# Nanobody replacements at the C-terminal end of a phage VRR-NUC protein

A leucine in the last helix of the target, a VRR-NUC domain-containing protein from an uncultured Caudovirales phage, lay at the center of the site covered by a 115-residue nanobody (VHH). All structures and effects on binding described here were computed, and none was measured.

Target sequence: MLESKIQTSCINHAKKNGWYCCKTIKVSVSGFPDLIMLKNGVCLFVEFKTIKGVQSELQKHQQKLLENQGFKYYLIRSLKEFKEIVLLL

Starting nanobody: EVQLVESGGGLVQAGESLRLSCAASGSTDGILNMGWYRQPPGKQREGVAAIDDEGTIAYAESVKGRFAISKANAKNTVYLQMNSLRPEDTAVYYCKVQIGIINYWGQGTQVTVSS

With each chain numbered sequentially, that leucine was target L87. Binder N33, A50, D52 and A58 surrounded it, and framework Y37 hydrogen-bonded to its backbone. Nearby, binder D53 and E54 formed salt bridges with target lysines, while CDR3 met target N17 and G18. Each variant was made from and compared with the baseline, the best design up to that point.

## 1. L32N

Binder L32, in CDR1, only grazed target K16 and N17. In the complex, L32N was predicted to be an affinity-neutral change, and it was not retained. The asparagine remained just as peripheral, although binder Q98 gained a hydrogen bond to N17. The leucine had probably contributed little to this polar patch.

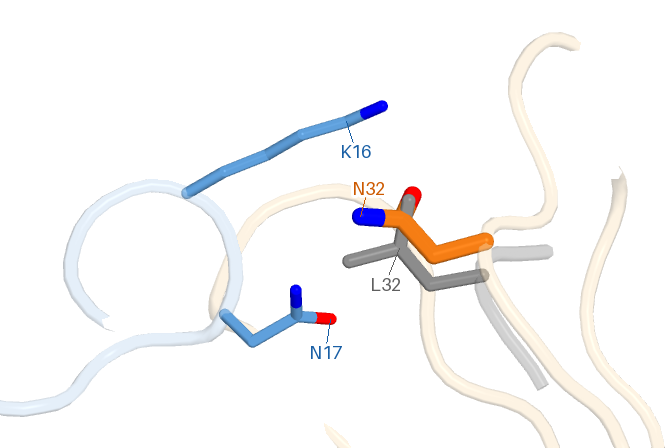
L32N beside target K16 and N17, with the old side chain in gray, the new one in orange and target residues in blue. Throughout, dashed lines are the polar contacts of just the one model drawn; the discussion ignores those that don't recur across predictions.

## 2. A50M, D52V and T56Y

In CDR2, binder A50 and D52 rested against target L87, and T56 against target K83. Together, A50M, D52V and T56Y were predicted to be strongly unfavorable for binding and were discarded. The variant could not be placed reliably on the target. Added bulk may have crowded the helix, but no single replacement could be blamed.

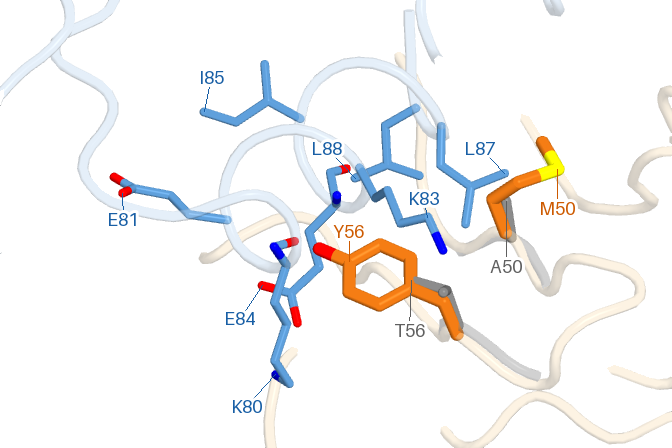
T56Y and A50M laid onto the baseline pose, near target K83, E84, L87 and L88.

## 3. T56I

Binder T56, which lay against target K83, was next replaced alone. With T56I introduced, binding was expected to stay about the same, and the baseline stood. Isoleucine touched both K83 and E84 of the target, and binder Q98 gained a hydrogen bond to target N17, but binder D53 lost its salt bridge with target K16. These changes may have offset one another.

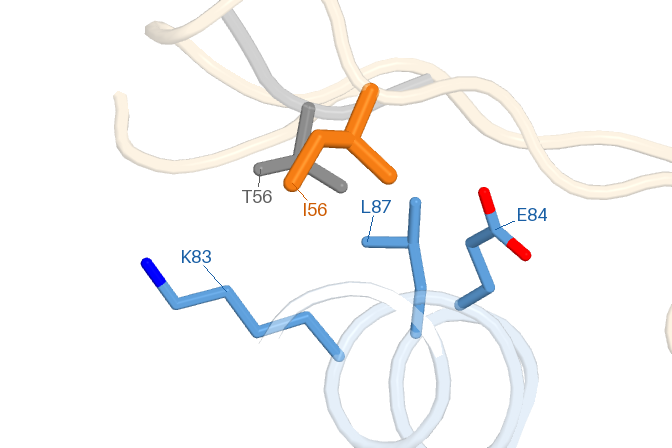
T56I with target K83, E84 and L87.

## 4. I51G

I51G removed the side chain of a CDR2 residue in marginal contact with target L87. Predicted binding after the replacement was essentially unchanged, and isoleucine was kept. Glycine made similarly faint contact, while binder T56 settled against L87. The isoleucine side chain apparently did little at the interface.

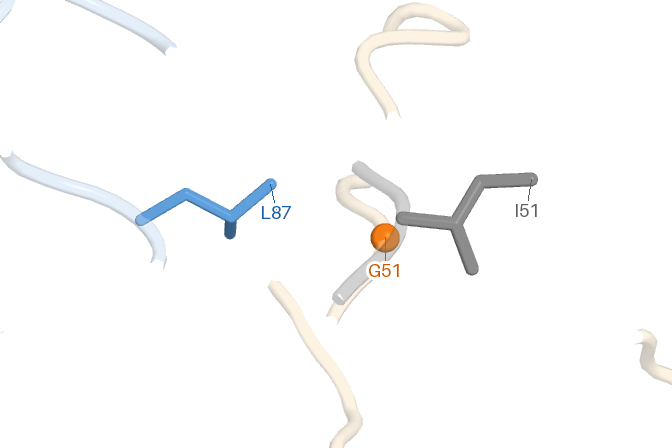
I51G next to target L87.

## 5. N33I, D52V and Y59A

Binder N33 (CDR1) and D52 (CDR2) both pressed on target L87, whereas Y59 (CDR2) brushed target L88. The variant carrying N33I, D52V and Y59A was computed to be sharply affinity-reducing and was dropped. No dependable arrangement of the complex emerged. The two polar residues beside L87 may have had roles that branched hydrophobic ones could not fill, though losing the tyrosine could also have mattered.

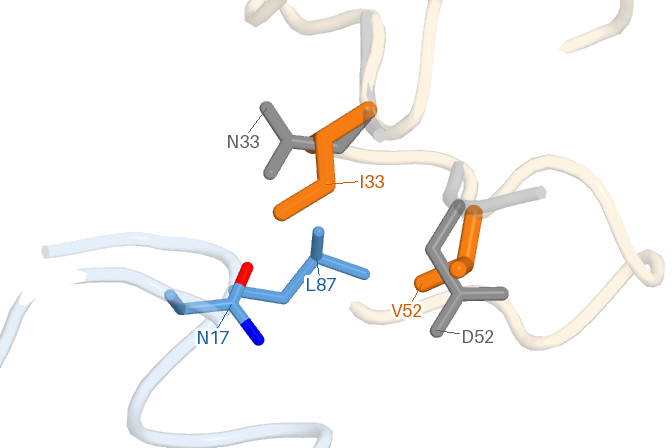
N33I and D52V superposed on the baseline pose, with target N17 and L87.

## 6. N33F, E54Q and Q98A

Binder N33 touched target L87, E54 (CDR2) formed a salt bridge with target K83, and Q98 (CDR3) hydrogen-bonded to the backbone of target N17. Combining N33F, E54Q and Q98A was highly unfavorable for modelled binding, so the baseline was kept. The new contacts were too uncertain to describe. Removing a charge and a hydrogen-bonding group while placing a ring beside L87 plausibly disturbed several parts of the interface at once.

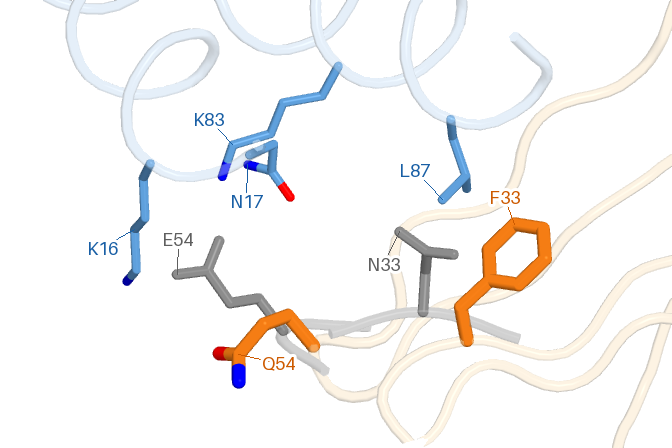
N33F and E54Q with target K16, N17, K83 and L87.

## 7. A50L, A58L and Q98L

Leucine replaced binder A50, which touched target L87; A58, a CDR2 residue nestled against target E84, L87 and L88; and Q98, the partner of the target N17 backbone. With all three introduced, binding was predicted to weaken greatly, and the variant was set aside. It yielded no trustworthy binding geometry. The alanines may have sat too close to the helix to leave room for leucines, however hydrophobic their surroundings.

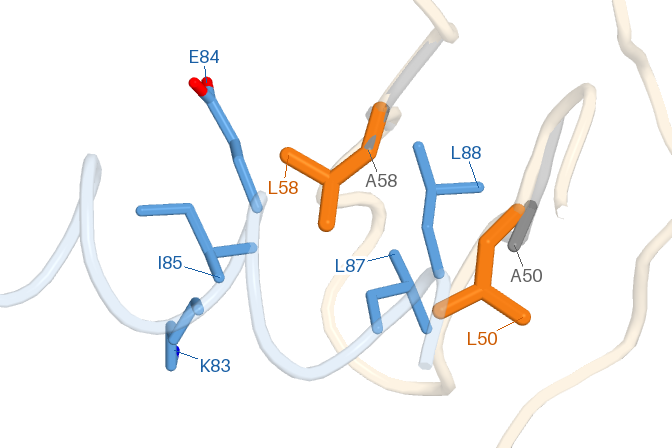
A58L and A50L laid onto the baseline pose, facing target E84, L87 and L88.

## 8. A50R, I51M and D52G

A50R, I51M and D52G changed consecutive CDR2 residues, of which A50 and D52 lay against target L87 and I51 scarcely reached it. Predicted binding afterward was much reduced, and none was carried forward. The binder's position was unresolved. A long, charged arginine seemed poorly suited to a close approach to leucine, and glycine may also have loosened the loop.

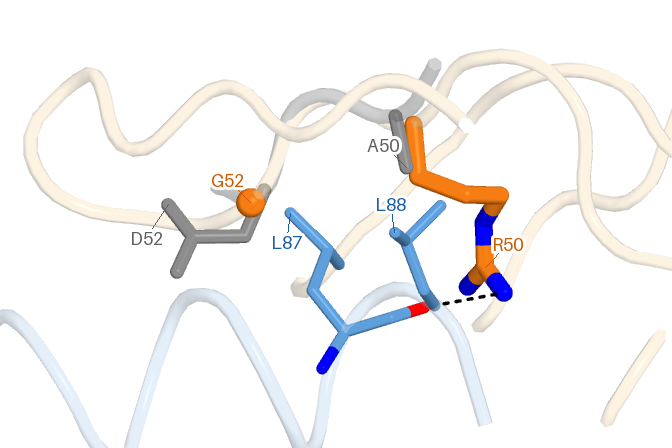
A50R and D52G near target L87 and L88.

## 9. D53Q, E54W and A58T

In CDR2, binder D53 and E54 formed salt bridges with target K16 and K83, respectively, and A58 met target E84, L87 and L88. For the modelled complex, D53Q, E54W and A58T amounted to a strongly affinity-reducing change and were rejected. No reliable pose was obtained. Losing both acids opposite the lysines, crowding at position 58, or both could have been responsible.

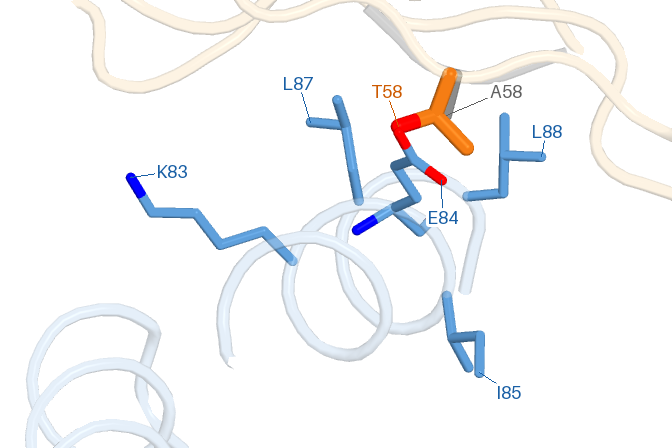
A58T superposed on the baseline pose, near target K83, E84, L87 and L88.

## 10. I57L, Y59W and I101A

Binder I57 (CDR2) skimmed target E84 and L87, Y59 brushed target L88, and I101 (CDR3) rested on target G18. I57L, Y59W and I101A were jointly predicted to be neutral for binding and were not adopted. Both CDR2 positions stayed peripheral, A101 only grazed target G18 and K39, and binder T56 gained contact with L87. These edge positions appeared tolerant of change.

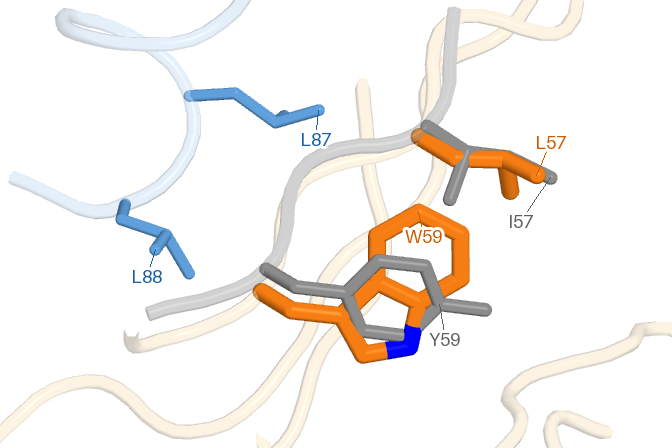
I57L and Y59W with target L87 and L88.

## 11. A50G

A50G removed the methyl group of a CDR2 residue lying against target L87. With this replacement, binding was predicted to improve, and the variant became the baseline. G50 itself hardly touched target L87 and L88. However, binder Y37 gained both packing and a backbone hydrogen bond with target L89, and binder T56 closed against L87. Removing the methyl probably let the end of the helix seat better, consistent with the poor predictions for variants containing methionine, leucine or arginine here.

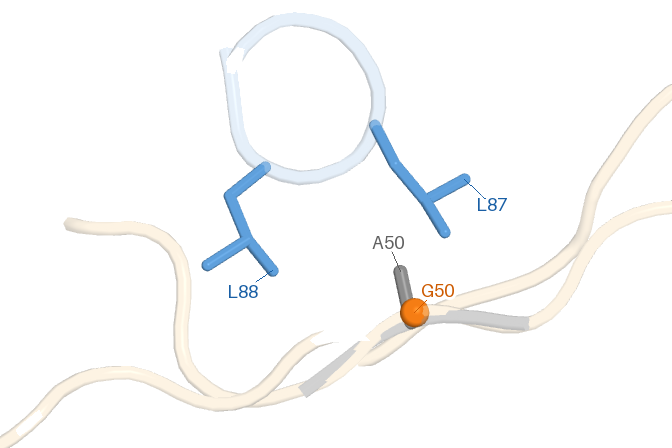
A50G facing target L87 and L88.

## 12. D52Y, G100Y and N103W

In the new baseline, binder D52 lightly touched target L87, as G100 and N103 of CDR3 did target K16 and K39, respectively. Predicted binding after D52Y, G100Y and N103W was reduced, so the A50G baseline remained.

Y52 lay against target H13, K83 and L87 and hydrogen-bonded to H13 and the K83 backbone. W103 reached target L89, while Y100 found no stable partner. Meanwhile, binder T56 and A58 lost their packing with L87, and binder E54 lost a salt bridge it had made with target K16. The rings may have gained their contacts at the expense of the central fit.

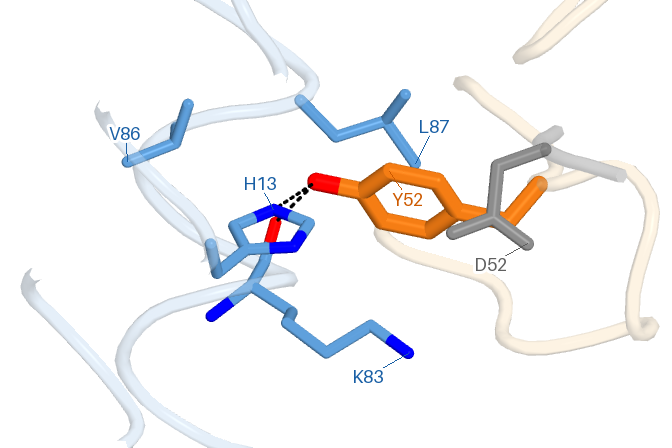
D52Y with target H13, K83, V86 and L87.

## 13. I101R

Binder I101 sat against target G18, a loop residue. The I101R variant was computed to be affinity-neutral, leaving the baseline unchanged. Arginine preserved the G18 contact, presumably through its aliphatic stem, without adding a polar interaction.

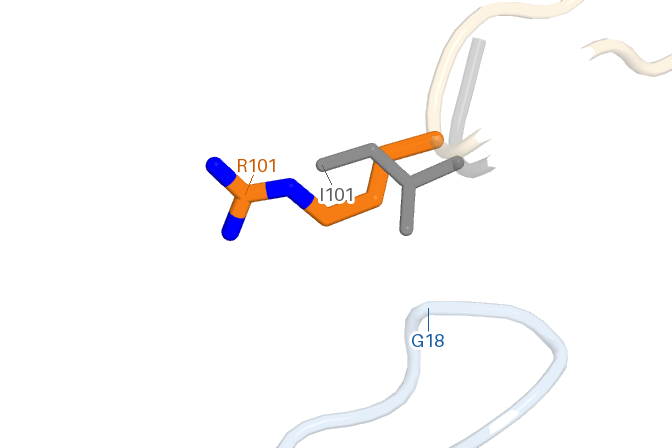
I101R beside target G18.

## 14. I51V, A58V and Y59S

Binder A58 fitted against target E84, L87 and L88, while I51 and Y59 made glancing contact with L87 and L88, respectively. I51V, A58V and Y59S together were predicted to be unfavorable for binding and were not kept. V58 retained the alanine's partners, and binder L32 moved against target K16. However, binder Y37 lost its hydrogen bonds to the backbone of target L87 and L89, along with its packing against L89. Valine may have pushed the helix end away from Y37, although its effect was not isolated.

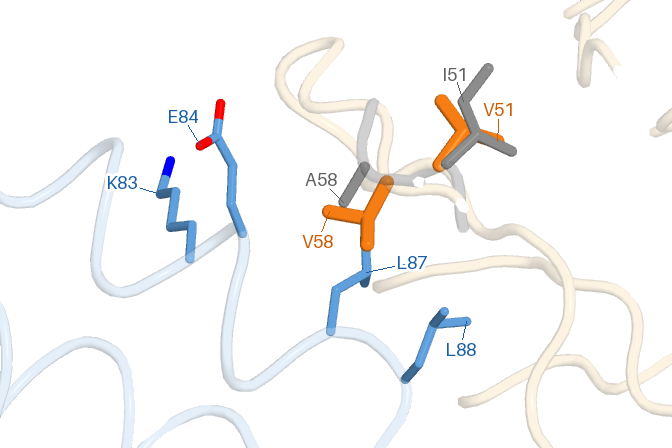
A58V and I51V with target K83, E84, L87 and L88.

## 15. Q98L, I101R and N103D

In CDR3, binder Q98 hydrogen-bonded to the backbone of target N17, I101 rested on target G18, and N103 just reached target K39. With Q98L, I101R and N103D introduced, binding was expected to improve, and all three joined A50G in the baseline.

L98 lay against N17, R101 kept the G18 contact and hydrogen-bonded to the backbone of target K15, and D103 formed a salt bridge with K39. Binder E54 lost its bridge to target K16. Because I101R alone had been neutral, the gain probably required at least one of the other replacements, with the new charge pair a plausible contributor.

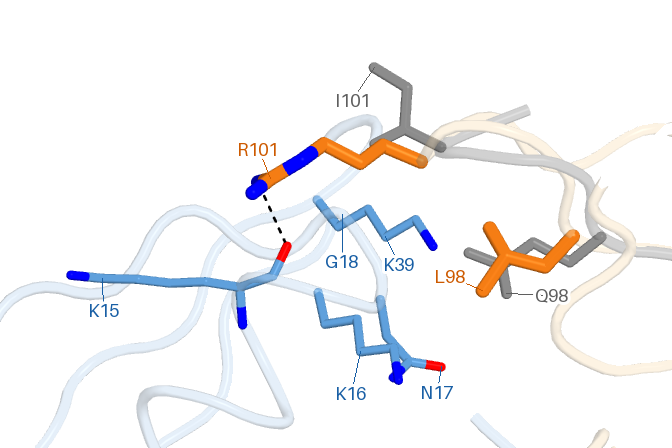
I101R and Q98L with target K15, K16, N17, G18 and K39.

## 16. E54D

E54D shortened the CDR2 acid paired with target K83. Predicted binding after this replacement was about the same, and glutamate was retained. Aspartate formed the same salt bridge, suggesting that either length could reach the flexible lysine.

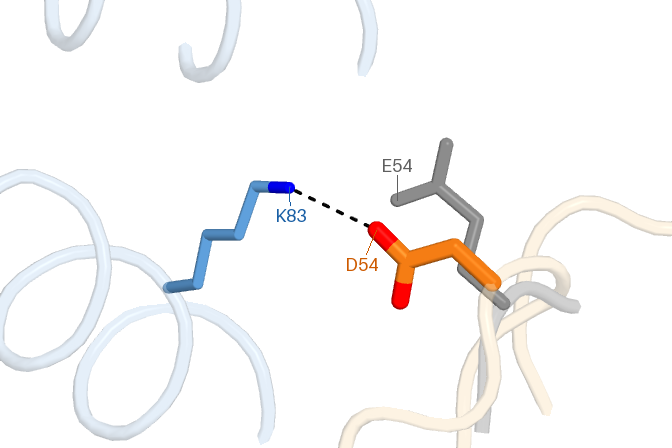
E54D opposite target K83.

## The final design and what the predictions favored

The best design was variant 15, carrying A50G, Q98L, I101R and N103D. Its predicted binding was far better than that of the starting nanobody, and its interface was modelled with moderate confidence.

Final nanobody: EVQLVESGGGLVQAGESLRLSCAASGSTDGILNMGWYRQPPGKQREGVAGIDDEGTIAYAESVKGRFAISKANAKNTVYLQMNSLRPEDTAVYYCKVLIGRIDYWGQGTQVTVSS

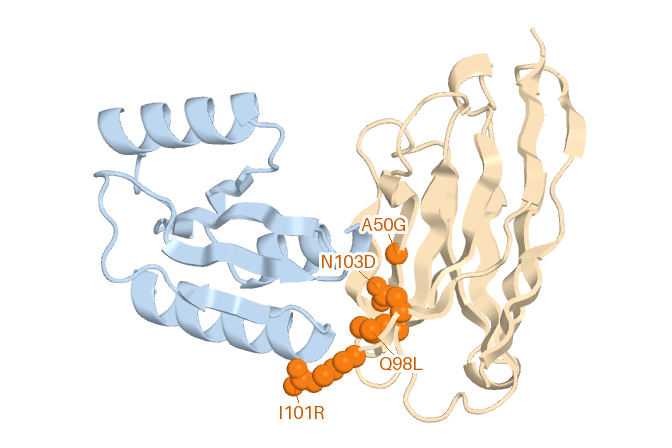
The final complex, with the target in pale blue, the binder in pale orange and side chains that differ from the start as orange spheres.

The predictions favored a binder that left room for target L87 and L88. This meant glycine at binder position 50 and alanine at 58, with T56 against L87 and N33 both touching L87 and hydrogen-bonding to target N17. Framework Y37 supplied a ring against target L88 and L89 and hydrogen bonds to the L87 and L89 backbone.

Around this center, the favored design paired acids with target lysines: glutamate or aspartate at binder position 54 for K83, and aspartate at 103 for K39. Leucine at 98 and arginine at 101 covered target N17 and G18, although their benefit was seen only together with N103D. Binder positions 32, 51, 57 and 59 tolerated some replacements without predicted gain.

The predictions argued against enlarging binder positions 50 or 58, replacing N33 or D52, or removing the charge at 54. Every variant that did so fared worse, though each also carried other replacements. Additional hydrophobic or aromatic contact appeared to be a poor trade for a close fit around target L87.